A nanobody against a ribonuclease P protein

The surface this nanobody covers on the ribonuclease P protein component of a Patescibacteria bacterium joins an exposed loop, the strand that follows it and one face of a helix, with the N-terminal segment at its edge. All structures and binding effects here come from computation, and none has been measured.

Target sequence: MLKRKHRLPVRAKITRSSSHKSRTFRLIIYKNNNPFSRFGFVIGKKIDKRAVVRNRTKRVMRSCIEEMLPKIENGYDMLFILQKNAVGQKRESFYSEIENLFKELKLIK

Starting nanobody: QVQLVESGGGLVQAGGSLRLSCAASGFTSSFYILAWYRQAPGKEREWVAAIEIPYNIIKYADSVKGRFTISRDNAKNTVYLQMNSLKPEDTAVYYCYVYADEEYWGQGTQVTVSA

Backbone model:
């Protein structure tokens, strides 16, 4: 069975990771051994019980990353853990919040 | 349900060519990474080529640059790896890989390059 949506690489190495708090999310970031960056988005049911709302919120953030992708540094795994006040935030606000954090962390090329 | 089906592996003499295909279905993300990895006997799995969607950003490992070409058919959600000027060192199991919020691996296809 190769189609596991929870499968992680067996040999994922523990590297130095860091956690960074932003207004609407926490970012966990660490280097990977790939020529590309990977992005994950987590919003728990405790944040909002409505799956439609959770999925929309993740989709808005993902679109921001998609637009920024050409200028984002490669070789990092980035996990966005969304907080309650992320629900209903406008795309423009997500974009600015993410871009500002990435500039601070020197993740913009 | 995400499914990855590789084909195109086989035995070829050094200097020859093969084209690998990976039919990737069942994911709905507009942003994703398509890649080929390989694993030779006794070695770690290593990336070979990748393409990032939607901007079609393509990257190759130094060991294959100039010999291998990754491409895709947008209409069929199929990714290809054209392998030219093959060397015995390219002998490995080649895996199709997709990252779309989660990672997915194919079962692999054997490529054997004889001297």

Numbering runs sequentially along each chain, with no antibody scheme. At the start, the binder's CDR2 and framework meet the target loop at N34, P35 and F36. CDR1 and CDR2 reach the target helix at E66, L69 and P70, while CDR3 touches strand residues R38 and F39, helix residue R62 and N-terminal K5. Each trial edits the parent, meaning the best design so far.

Trial 1 is F31Y+E102D, and swapped into the parent the pair is predicted to impair binding. In the parent, F31 of CDR1 rests on target L69, and E102 of CDR3 lies against target K5. The edits add a hydroxyl beside a hydrophobic residue and shorten an acidic side chain. Either could be costly, but the variant has no reliable pose from which to tell.

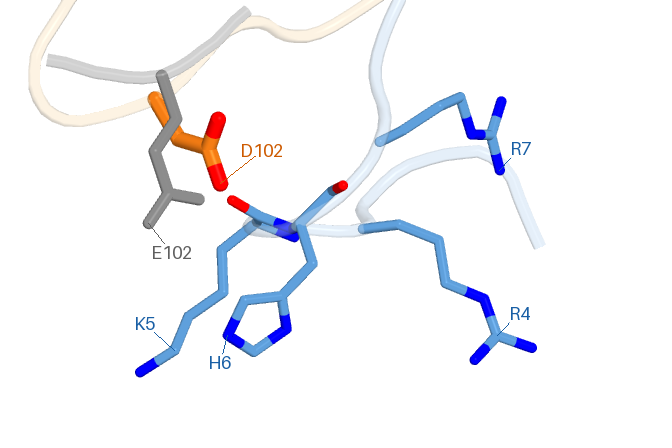
E102D near target R4, K5, H6 and R7, with the old side chain in gray, the new one in orange and target residues in blue. The close-ups each come from a single predicted structure, whose polar contacts are dashed; a bond that most other predictions lack is treated as absent in the text.

Trial 2 introduces Y55K, and the predicted affinity falls. Y55 of CDR2 covers L69 and P70 on the target helix. The new pose is uncertain, but a flexible, charged lysine is probably a poor substitute for a flat ring on these nonpolar side chains.

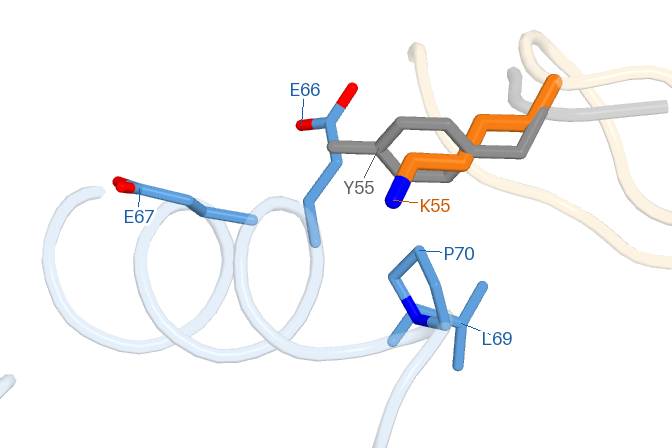
Y55K beside target E66, E67, L69 and P70.

Trial 3, Y97D, gives a predicted loss of affinity. Y97 of CDR3 leans on target F36 and hydrogen bonds to target R38. Aspartate might seem a natural partner for arginine, yet no convincing complex emerges, perhaps because it is short and replaces a ring with a charge.

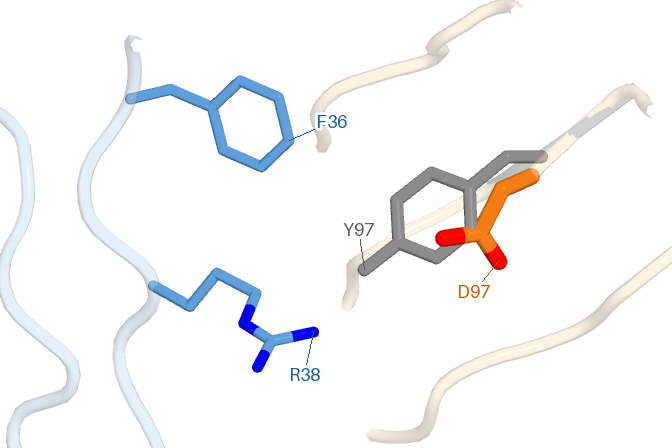
Y97D with target F36 and R38.

In trial 4, with I33V, the binder is expected to hold the target less tightly. I33 of CDR1 sits against target F36, and valine is one carbon smaller. Looser packing could explain the result in this parent, though the variant cannot be placed with confidence.

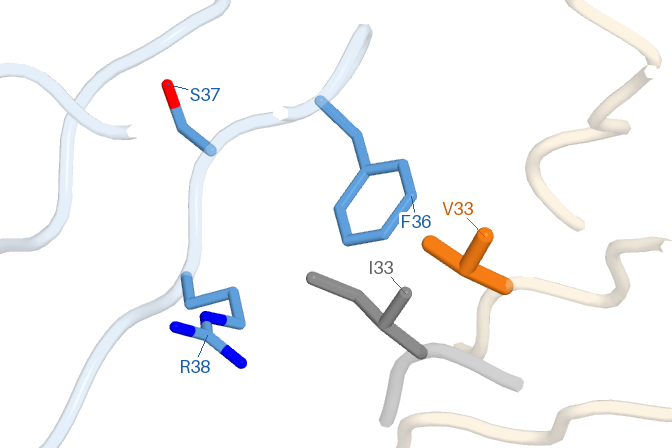
I33V near target F36, S37 and R38.

Trial 5 makes Y97K+Y104V, which weakens modelled binding. The parent's CDR3 uses Y97 against target F36 and R38, and Y104 against target K5. Both rings are removed, and the lysine may be repelled by R38. With no dependable pose, the cost cannot be divided between the edits.

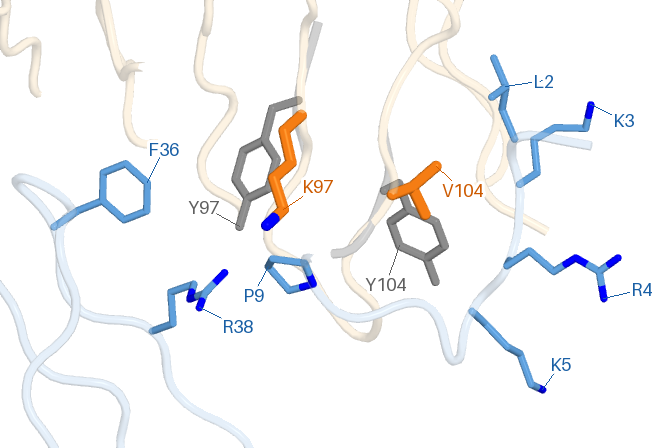
Y97K+Y104V with target K3, K5, F36 and R38.

Trial 6 brings in F31W+E103W, and the computed affinity drops. Tryptophan enlarges the binder side chain that meets target L69, while replacing E103 of CDR3 removes the acid that forms a salt bridge with target R38. The pose becomes unclear, and either crowding or the missing charge could be responsible.

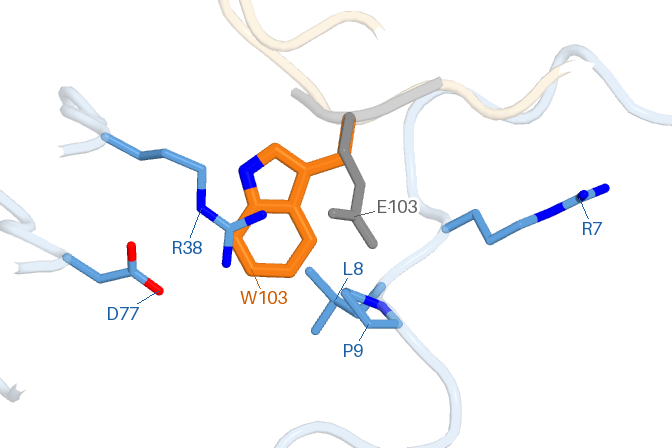
E103W among target R7, L8, P9, R38 and D77.

For trial 7, S30I, the prediction is a loss of affinity. S30 of CDR1 hydrogen bonds to E66 on the target helix. Isoleucine has no hydroxyl to offer that carboxylate, which plausibly explains why the variant finds no well-defined pose.

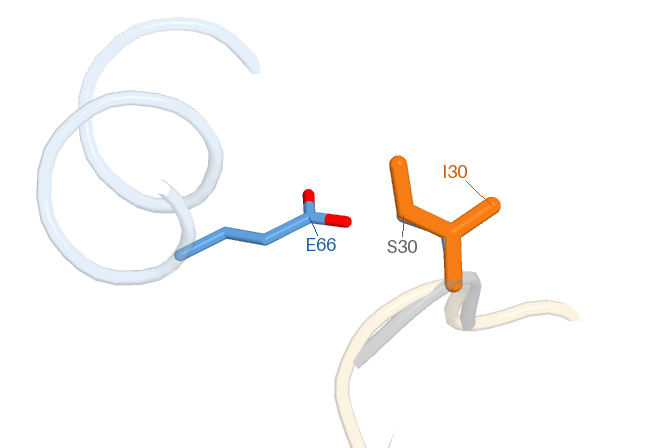
S30I next to target E66.

In trial 8, with F31L+Y99F, the binder is predicted to bind far more avidly. Where F31 met only target L69, L31 also reaches R62 and E66, suggesting that leucine settles better against the helix than a rigid ring does. In CDR3, F99 gives up the tyrosine's hydrogen bond to the backbone of target F39, keeps its contact with R38 and adds L8.

Elsewhere, binder E52 now touches target L69, and binder I57 and K59 close on target F36 as Y97 leaves it. The interface seems to have reseated, and neither edit can be credited alone. Both are carried into the new parent.

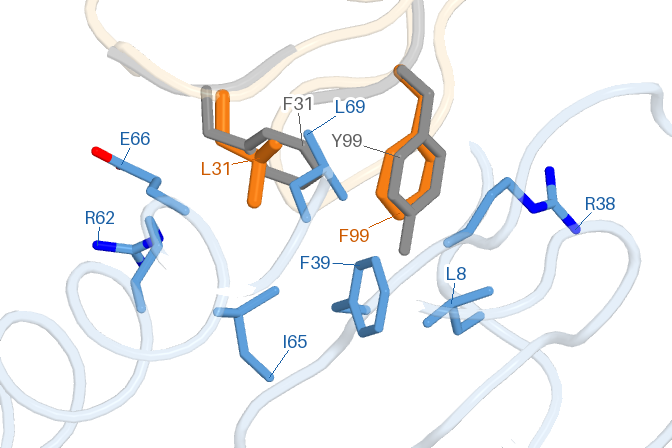
F31L+Y99F with target L8, R38, F39, R62, E66 and L69.

Trial 9 swaps E52Y+E102L into this parent and severely impairs predicted binding. E52 of CDR2 touches both F36 and L69 of the target, whereas E102 only grazes target K5, H6 and R7. Tyrosine may be too bulky for its site, or leucine may suit the basic N-terminal segment poorly. No trustworthy pose is available to decide.

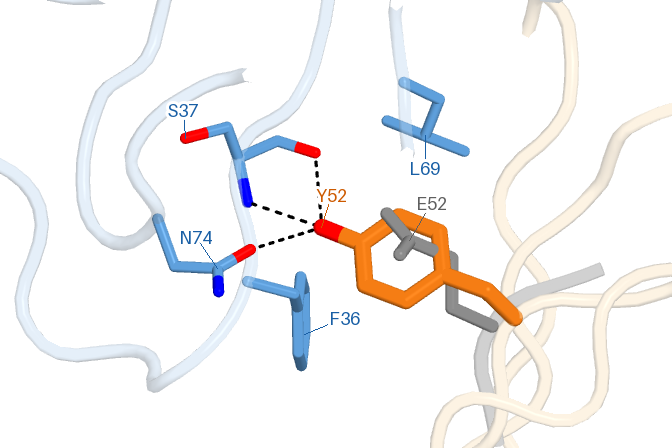
E52Y near target F36, S37, L69 and N74.

With E103P+Y104K introduced in trial 10, the modelled affinity falls sharply. Proline cannot keep E103's salt bridge to target R38, and it constrains the CDR3 backbone. Lysine puts a positive charge where Y104 brushed target K5. Any of these effects might underlie the failure to settle on a pose.

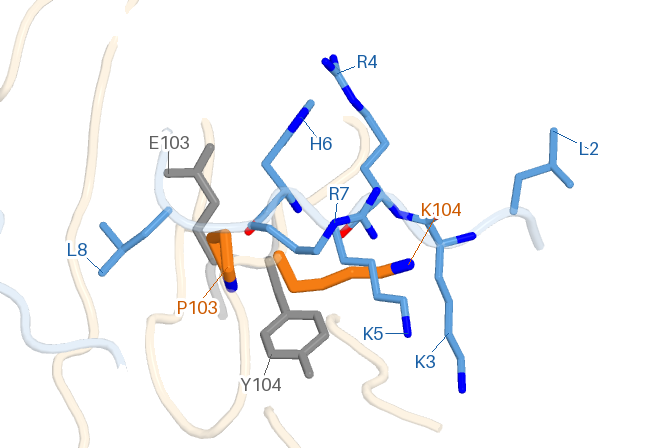
E103P+Y104K along target K3, K5, H6, R7 and L8.

Trial 11, Y97L, yields a large predicted loss. In this parent, Y97's role is its hydrogen bond to target R38, which leucine cannot make. The variant's placement is unresolved, but hydrophobic bulk alone appears insufficient beside this arginine.

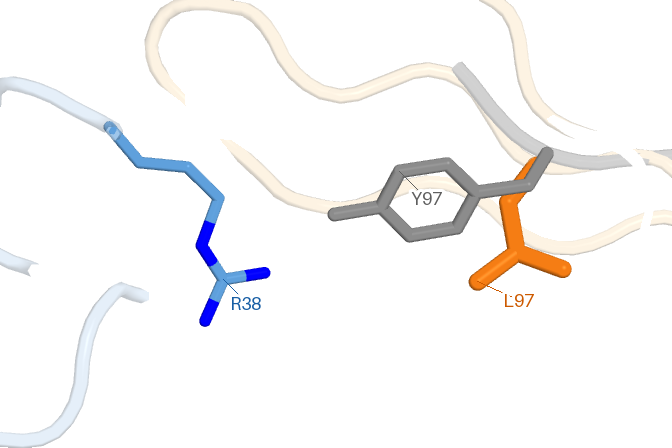
Y97L beside target R38.

In trial 12, with L31Y, the binder is expected to bind much less avidly. L31 nestles against target R62, E66 and L69, and the tyrosine variant has no credible pose. Because this edit stands alone, it supports the inference that the helix site suits leucine better than a large ring.

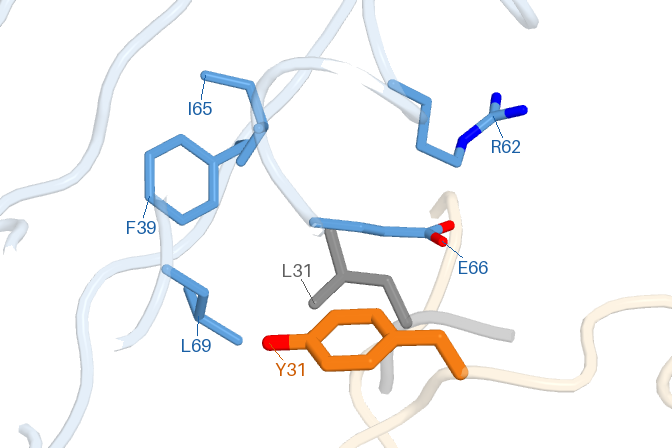
L31Y among target F39, R62, I65, E66 and L69.

Trial 13 makes Y97G+E103L, which greatly weakens computed binding. The parent holds target R38 through a hydrogen bond from Y97 and a salt bridge from E103, and neither replacement side chain can do that work. Removing both partners at once may be why no clear complex forms.

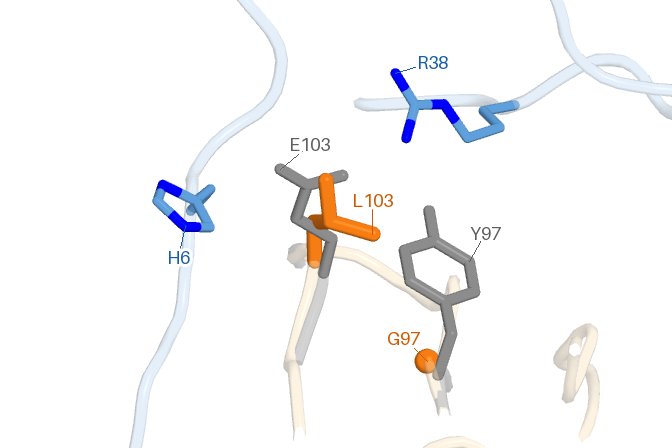
Y97G+E103L with target H6 and R38.

Trial 14 introduces I53F+F99L+E103K, and the predicted affinity drops steeply. I53 of CDR2 scarcely reaches target L69, F99 lies on target L8 and R38, and E103 pairs with R38. The charge reversal could repel that arginine, but three edits and an uncertain pose leave the cause open.

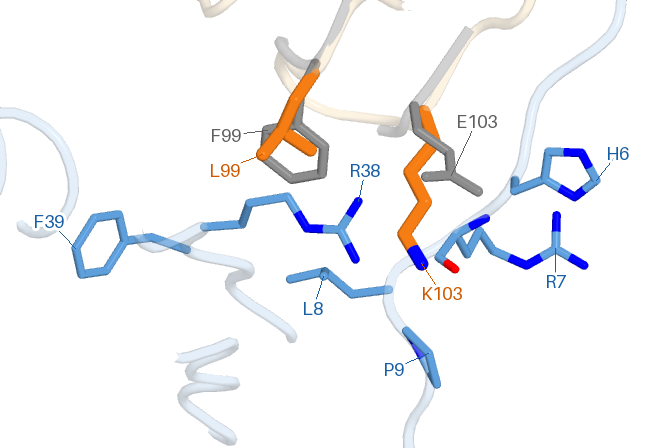
F99L+E103K near target H6, R7, L8, R38 and F39.

Trial 15, F99L alone, also gives a large predicted loss. This edit therefore does not need the other two to unsettle the pose. A flat ring can lie along an arginine side chain, and leucine probably cannot reproduce that fit against target R38 and L8.

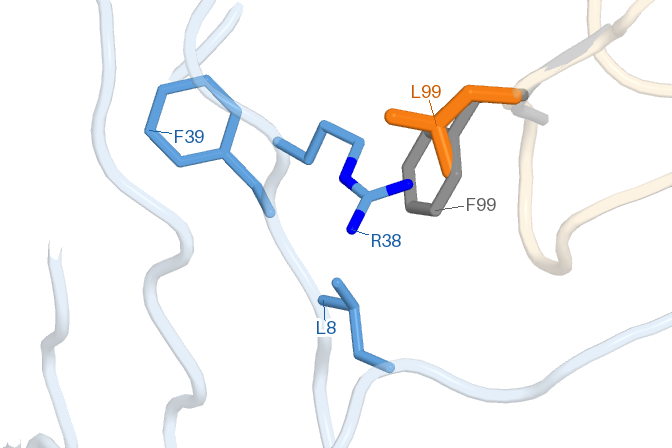
F99L with target L8, R38 and F39.

In trial 16, with E52Q, the binder is expected to bind more avidly. Q52 touches target F36 and L69 just as E52 did, and binder P54 gains contact with L69. Glutamine keeps nearly the same shape without the charge, which is probably easier to accommodate beside two hydrophobic residues. E52Q joins the parent.

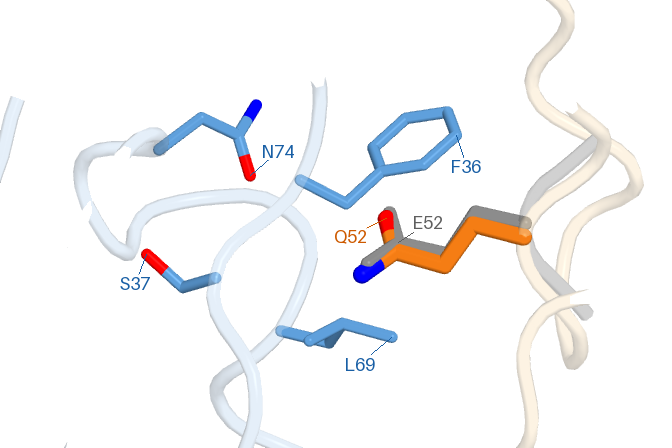
Q52 and the E52 it replaces, with target F36, S37, L69 and N74.

Trial 17 swaps in I33V+Y97H+D101G and boosts predicted binding. V33 keeps the contacts I33 had with target F36 and R38. H97 only skims R38, giving up the tyrosine's hydrogen bond. In CDR3, D101's salt bridge to target R62 gives way to a backbone-to-backbone hydrogen bond between G101 and target F39, so glycine may let the loop approach the strand more closely.

Around these edits, framework Y37 gains a hydrogen bond to target R38, binder L31 reaches target F41, and binder A50 meets target P35. Binder P54 leaves target L69, and E103 loses its salt bridge to R38. Since I33V was unfavorable alone in the starting design, its effect seems to depend on context, or to be outweighed here. No edit is isolated, and all three are carried forward.

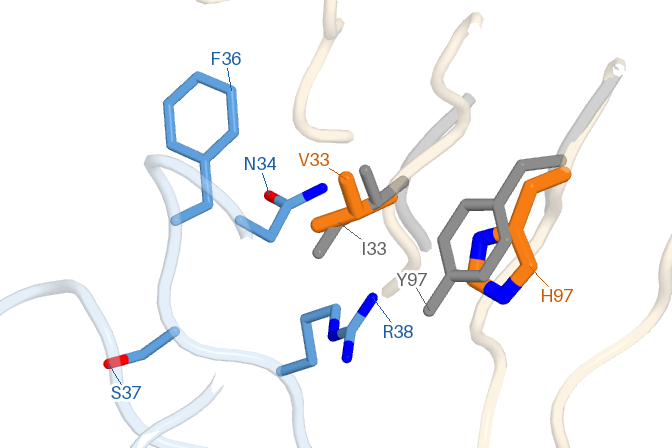
I33V+Y97H near target N34, F36, S37 and R38.

With F99I introduced in trial 18, the modelled affinity falls a long way. In this parent, F99 lies against target R38, F39 and D77. Isoleucine, like leucine before it, leaves the pose undetermined, reinforcing the inference that this site needs an aromatic ring.

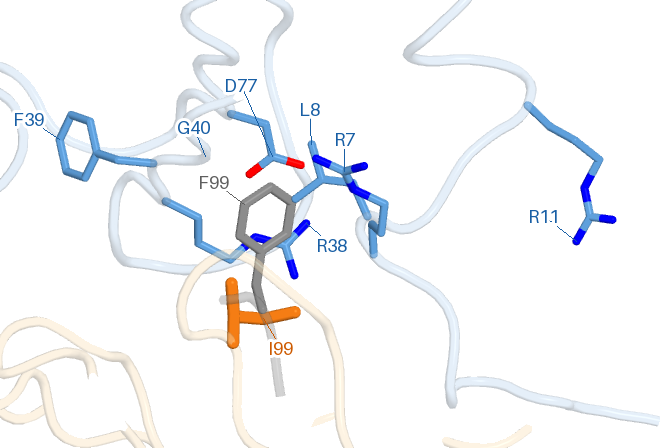
F99I among target L8, R38, F39, G40 and D77.

Trial 19, I53L+I57L+I58M, gives a predicted loss of affinity. These CDR2 edits keep their contacts: L57 still rests on target F36, while L53 and M58 remain at the fringes of target L69 and F36, respectively. However, binder Y37 loses its hydrogen bond to target R38, and binder A50 parts from target P35. The local contacts do not explain this, though a small shift of the binder might. The parent is kept.

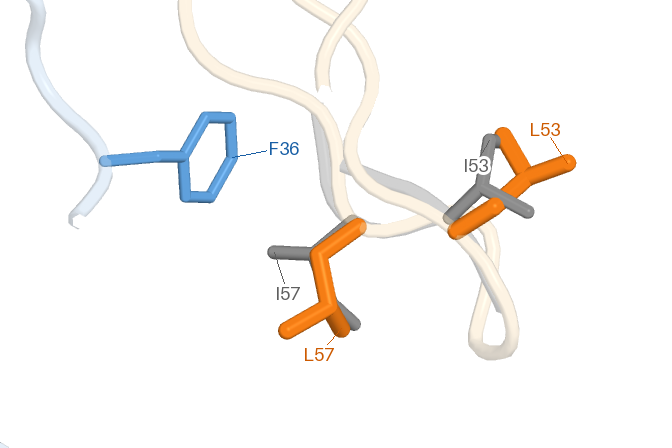
I57L+I53L with target F36.

The best design overall is the one from trial 17, carrying F31L+I33V+E52Q+Y97H+Y99F+D101G. It has a confidently modelled interface and is predicted to bind far better than the starting nanobody.

Final nanobody: QVQLVESGGGLVQAGGSLRLSCAASGFTSSLYVLAWYRQAPGKEREWVAAIQIPYNIIKYADSVKGRFTISRDNAKNTVYLQMNSLKPEDTAVYYCHVFAGEEYWGQGTQVTVSA

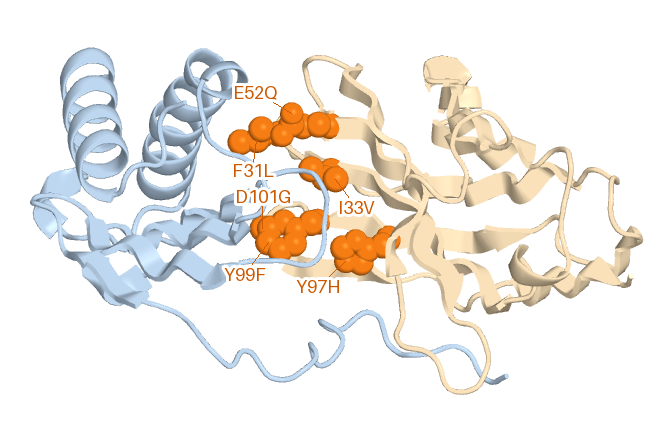
The final complex, with the target in pale blue, the binder in pale orange and the side chains that differ from the start as orange spheres.

On the target helix, the predictions favor leucine at binder position 31, where it meets R62, I65, E66 and L69 and extends to strand residues F39 and F41. They also favor a hydrogen-bonding serine at 30 for target E66, and tyrosine at 55 over target L69 and P70.

At the target loop, the favored design surrounds P35 and F36 with binder V33, W47, A50, I57 and K59, while binder Y37 hydrogen bonds to target N34 and R38. Position 52 does best with neutral glutamine, which touches target F36 and L69 and hydrogen bonds to the backbone of target S37.

Along the target strand, the predictions favor phenylalanine at binder position 99 and a backbone hydrogen bond from G101 to target F39. Position 97 appears to want a polar ring, either tyrosine or, alongside the other trial 17 edits, histidine. The starting salt bridges are absent from the best design, although every variant that replaced E103, always with other edits, fared worse. The predictions argue against large rings at 31, aliphatic side chains at 99, aspartate or leucine at 97, isoleucine at 30 and lysine at 55.